# Side-chain swaps in a nanobody against a bacterial adhesin

The target is an adhesin from Bacillota, or possibly one domain of it. Its binding site lies mostly on beta strands, with neighboring helix and loop residues, and mixes hydrophobic and charged side chains.

Target sequence: MKITNEAKPQIEQVLNDKNAQGLMMEVHESCCGKSPVFALVVFDENDNPELVNGIKVLIPEQYRDLAEKITIDLIDGELFVTGVEEHECCGHHDHDEGHCCHHNE

Starting nanobody sequence: EVQLVESGGGLVQPGGSLRLSCAASGRNHFIPAMAWYRQAPGKGRELVAGITDDGRTEYADSVKGRFTISRDNAKNTLYLQMNSLRPEDTAVYYCAANAWFLLAPNFRNESDFQYWGQGTLVTVSS

Numbering runs sequentially along each chain and follows no antibody scheme. The nanobody initially meets the target mainly through its CDR1 and CDR3 loops. All structures and effects on binding described here come from computation, not from experiment. Each step makes one swap in the template, the best nanobody design so far.

## 1. N28S

This CDR1 swap leaves predicted affinity about the same. Asparagine and serine both only graze target M24, E26, A39 and L40, and serine also brushes target V41. Binder Q114 loses its packing against target H28. The template keeps N28.

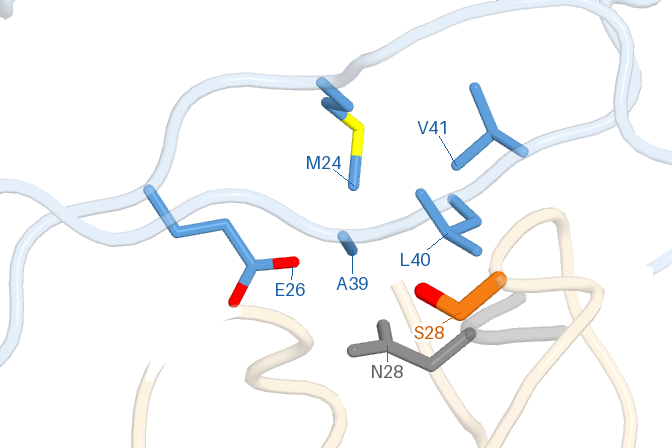
N28S is shown near target M24, E26, A39, L40 and V41, with the old side chain gray, the new one orange and target residues blue. In every panel, a dashed line is a polar contact in that particular model; the description keeps to bonds found in a majority of the models.

## 2. S111E

With S111E in CDR3, the design scores level with the template, which stays. Glutamate, like serine, only skims target H28, and adds a faint touch on target C101. Elsewhere, binder F101 reaches target L79, while binder E1 loses a backbone hydrogen bond to target E26.

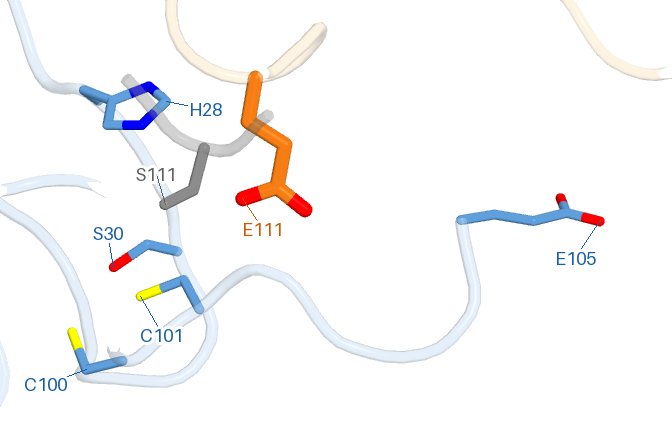
S111E is shown with target H28, S30, C100, C101 and E105.

## 3. D53E

Lengthening this CDR2 acid brings no clear predicted change. Aspartate hardly reaches target K18, whereas glutamate forms a salt bridge with it. Exposed ion pairs often yield little because water competes for both charges, which may apply here. D53 stays.

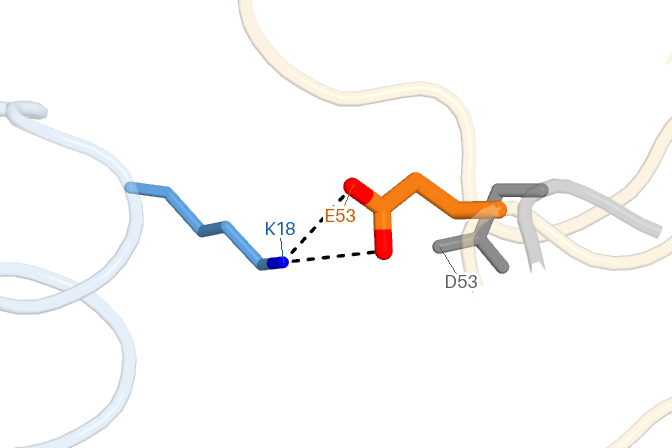
D53E is shown beside target K18.

## 4. N109D

The modelled interaction holds steady with N109D, and the swap is set aside. Neither side chain at this CDR3 position makes lasting target contact. Changes elsewhere may cancel out: binder R27, for example, gains a salt bridge to target D44 but stops resting on target M24.

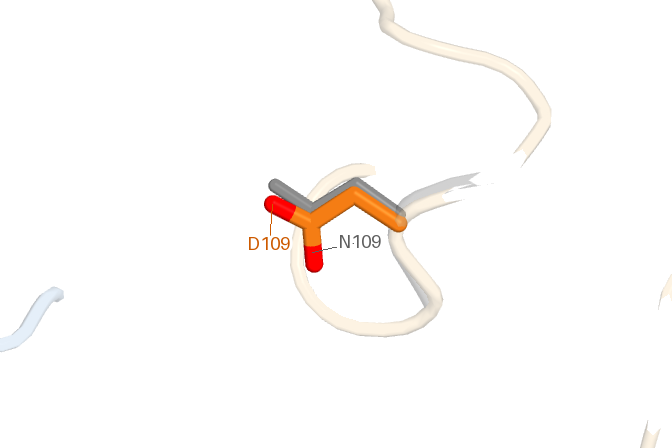
N109D is shown with the old binder laid onto the new pose and no target residue close enough to draw.

## 5. Q114Y

Q114Y is predicted to bind about as well as the template. The CDR3 glutamine already lies against target H28, and tyrosine extends the contact to target V37 without evident benefit. Q114 remains.

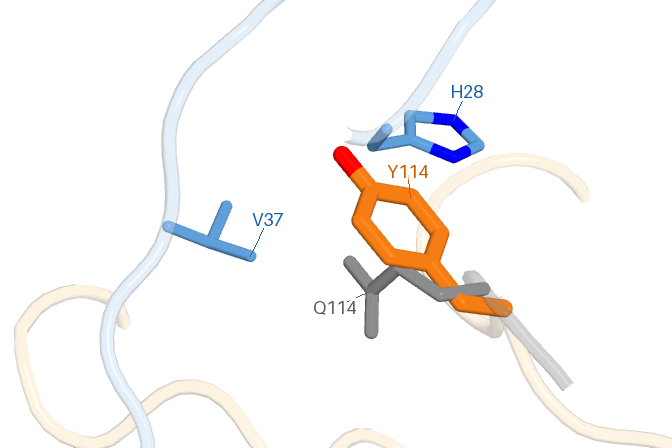
Q114Y is shown with target H28 and V37.

## 6. Y115T

Predicted affinity hardly moves with Y115T. The CDR3 tyrosine hydrogen bonds to target E26, while the shorter threonine finds no stable partner, so that bond appears dispensable in this setting. The template keeps Y115.

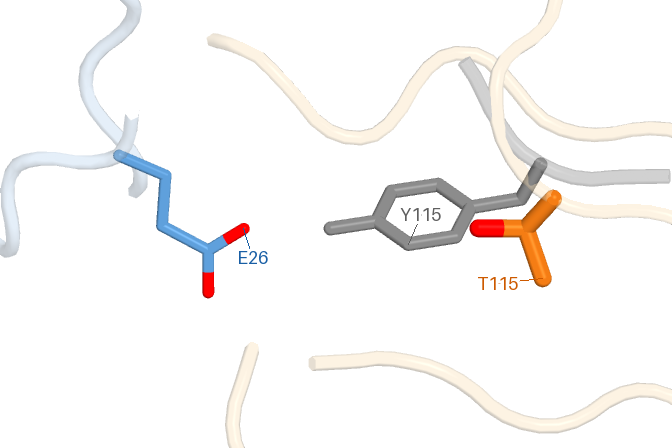
Y115T is shown near target E26.

## 7. W100N

W100N gives a predicted gain and is carried forward. The CDR3 tryptophan covers target H28 and V37, whereas asparagine retains only V37. Binder Q114 now also meets target V37, and binder Y115 meets target H28, suggesting that removing the bulky ring lets other residues settle against the strands.

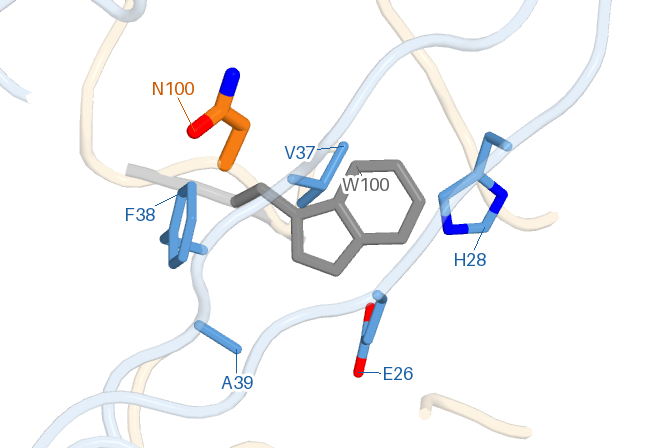
W100N is shown among target E26, H28, V37, F38 and A39.

## 8. A99V

A99V scores above the template and replaces it. Alanine at this CDR3 position only brushes target V37, F38 and A39, while valine sits against A39. Its two extra carbons probably fill space over that small residue, outweighing the loss of binder E1's hydrogen bond to target E26.

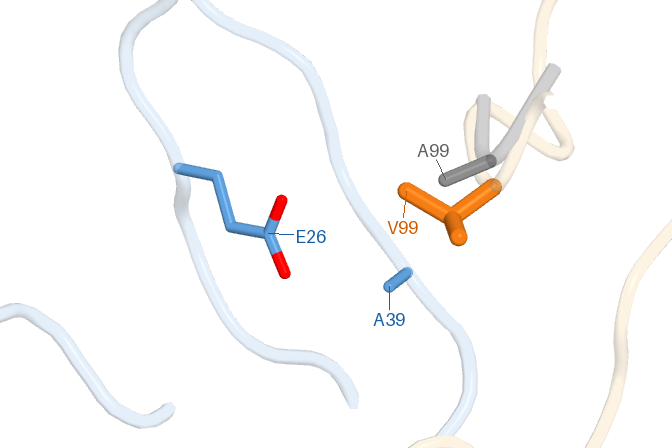
A99V is shown with target E26 and A39.

## 9. N100L

Predicted affinity falls sharply with N100L, so N100 stays. Asparagine rests on target V37, but the leucine variant cannot be placed reliably on the target, so contacts cannot explain the loss. Bulk alone is an unlikely cause, since the earlier templates accommodate tryptophan here.

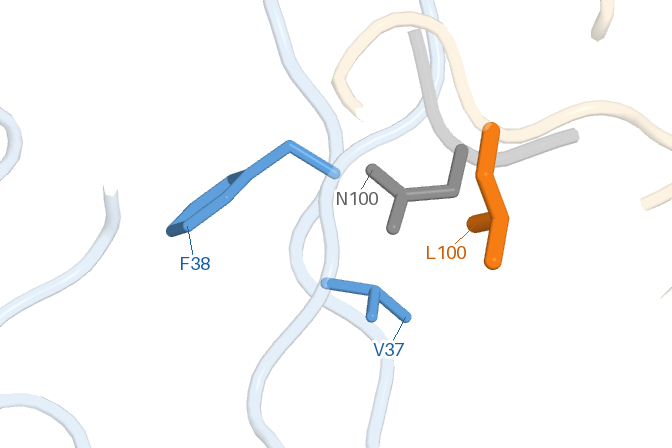
N100L is shown with target V37 and F38.

## 10. V99H

The modelled interaction gets weaker with V99H, and valine is retained. Both side chains lie against target A39, so the contact itself does not explain the difference. A larger, polar ring may fit this spot less well than a compact hydrocarbon.

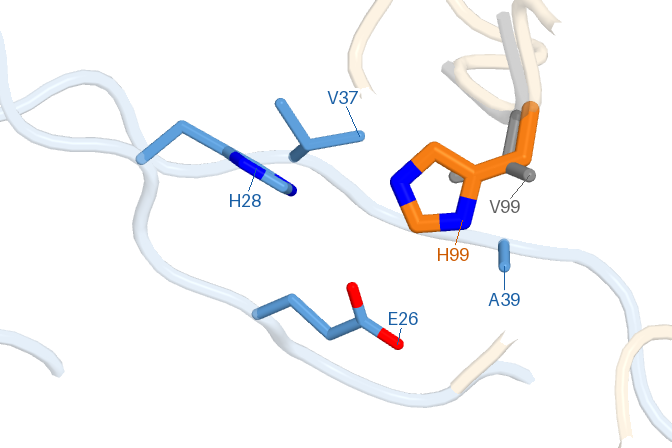
V99H is shown among target E26, H28, V37 and A39.

## 11. L102G

L102G is predicted to bind worse and is dropped. The CDR3 leucine nestles against target F38 and L79, and glycine has no side chain to replace it. Lost hydrophobic burial is the likely cost, perhaps along with a looser loop, despite a new contact between binder F101 and target I11.

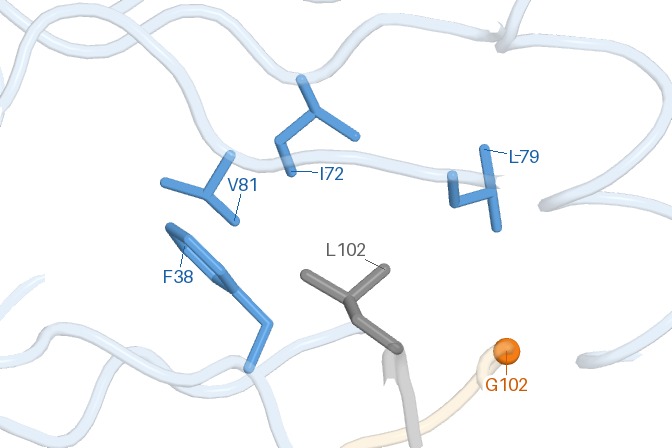
L102G is shown with target F38, I72, L79 and V81.

## 12. F101L

This CDR3 swap brings a predicted loss, so F101 stays. In the template, phenylalanine spans target V14, L23, F38, L40 and L79. Leucine preserves the backbone hydrogen bond with target F38 but presses only on V14 and L40, apparently too small to cover this hydrophobic patch.

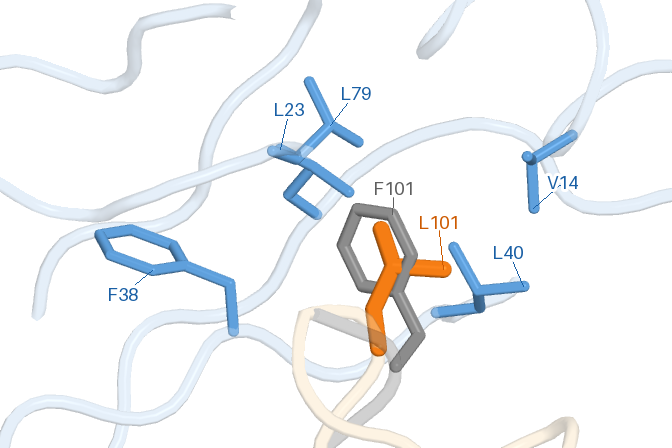
F101L is shown among target V14, L23, F38, L40 and L79.

## 13. V99P

V99P scores below the template and is discarded. Valine's close contact with target A39 gives way to glancing touches, and proline's ring may also constrain the backbone unfavorably. New hydrogen bonds from binder N28 to target E26 and from binder S111 to target H28 do not make up the difference.

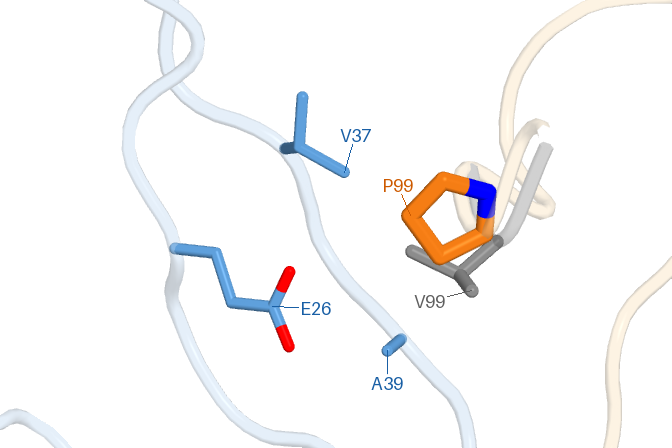
V99P is shown with target E26, V37 and A39.

## 14. D112L

There is neither a clear predicted gain nor a loss from D112L. Neither residue at this CDR3 position engages the target consistently, so the added hydrophobic surface probably has nothing to bury against. D112 remains.

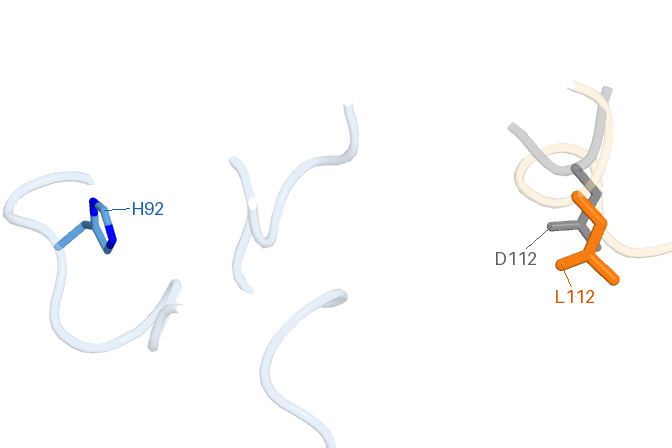
D112L is shown with target H92.

## 15. S111L

S111L scores on a par with the template, which keeps serine. S111 has no persistent contact in this template, while leucine leans on target C101. Together with S111E, this suggests that the position contributes little.

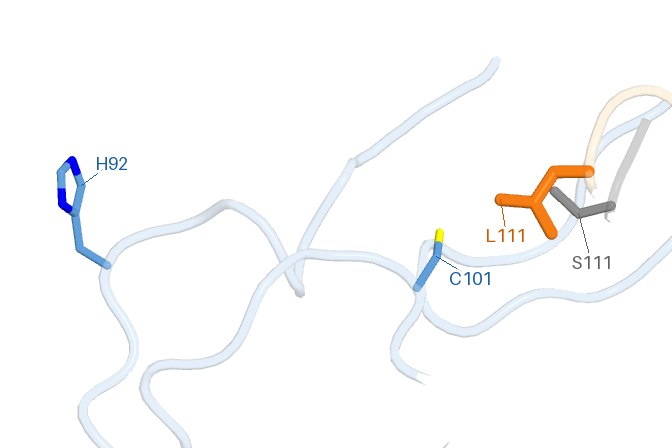
S111L is shown near target H92 and C101.

## 16. H29V

Predicted affinity rises with H29V, which joins the template. The CDR1 histidine lies against target V42 and shares a backbone hydrogen bond with target L40. Valine instead meets target V41, while binder N28 takes up the V42 contact. Beta-branched residues favor extended backbones, so valine may help the loop lie along this strand.

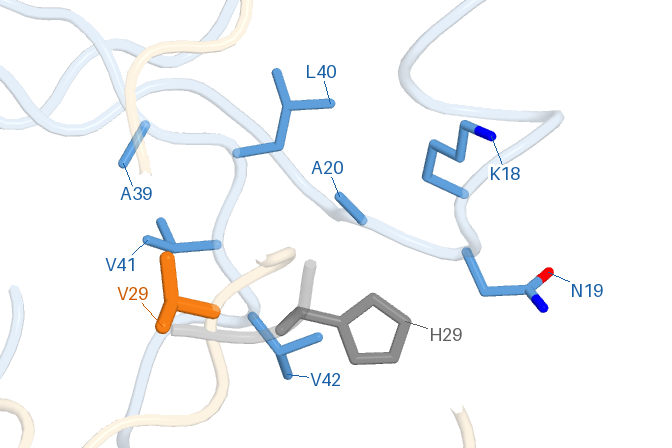
H29V is shown among target K18, N19, A20, A39, L40, V41 and V42.

## 17. D53R

Reversing this CDR2 charge makes the modelled interaction weaker, and D53 is kept. In the current template, aspartate forms a salt bridge with target K18, whereas arginine makes no lasting contact. Binder R27 gains a bridge to target D44, but the loss stands. Since glutamate is tolerated in step 3, charge probably matters more than length beside this lysine.

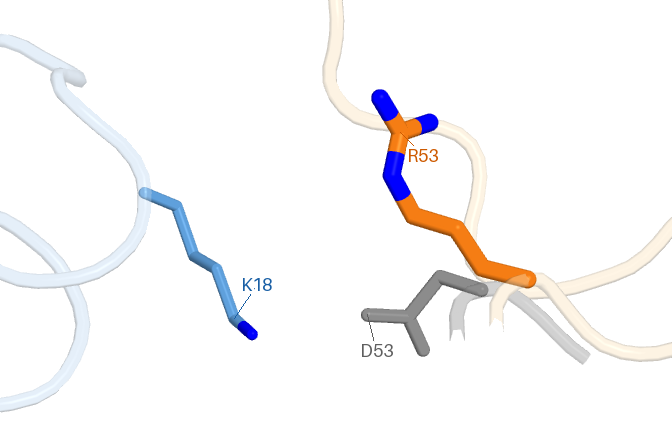
D53R is shown with target K18.

## 18. F101H

F101H causes a large predicted loss, leaving the template unchanged. Histidine keeps the backbone hydrogen bond with target F38 and the contact with target L40, but gives up phenylalanine's packing against target L23 and F38. Extra contacts from binder F30 do not compensate. A smaller, polar ring seems poorly suited to this hydrophobic patch.

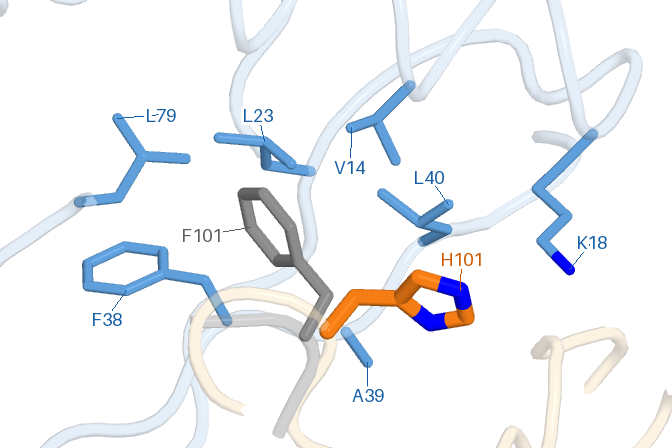
F101H is shown among target V14, K18, L23, F38, A39, L40 and L79.

## The final design and what the target favors

The best design carries A99V+W100N+H29V and is predicted to bind far better than the start, with a confidently modelled interface.

Final nanobody sequence: EVQLVESGGGLVQPGGSLRLSCAASGRNVFIPAMAWYRQAPGKGRELVAGITDDGRTEYADSVKGRFTISRDNAKNTLYLQMNSLRPEDTAVYYCAANVNFLLAPNFRNESDFQYWGQGTLVTVSS

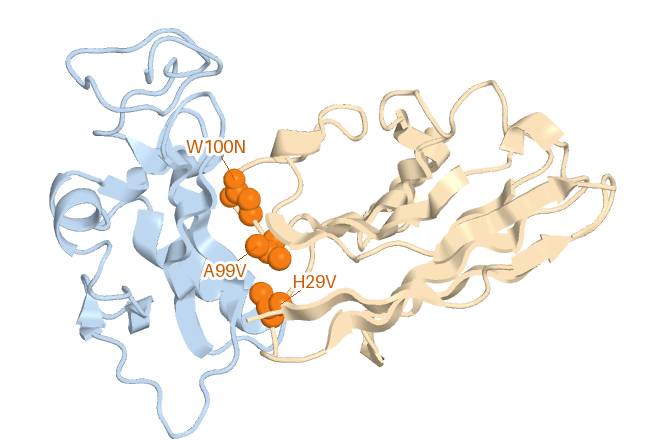
The final complex is shown with the target pale blue, the binder pale orange and the side chains changed by H29V+A99V+W100N as orange spheres.

The predictions favor a CDR3 that fits closely over the target's hydrophobic strands. Binder F101 supplies a large nonpolar ring for target L23, F38 and L40, along with a backbone hydrogen bond to F38, and binder L102 covers target F38 and L79. Among the residues tried, compact valine does best at binder position 99, over target A39, and asparagine does best at position 100, beside target V37.

In CDR1, the models favor valine at position 29 against target V41, flanked by backbone hydrogen bonds from binder N28 to target V42 and from binder F30 to target L40. An acid at binder position 53 complements target K18. Binder R27 pairs with target D47, although no swap tests its importance.

The predictions argue against histidine or proline at binder position 99, leucine or tryptophan at 100, leucine or histidine at 101, glycine at 102 and arginine at 53. The swaps tried at binder positions 28, 109, 111, 112, 114 and 115 leave predicted affinity much the same, even when they add a contact.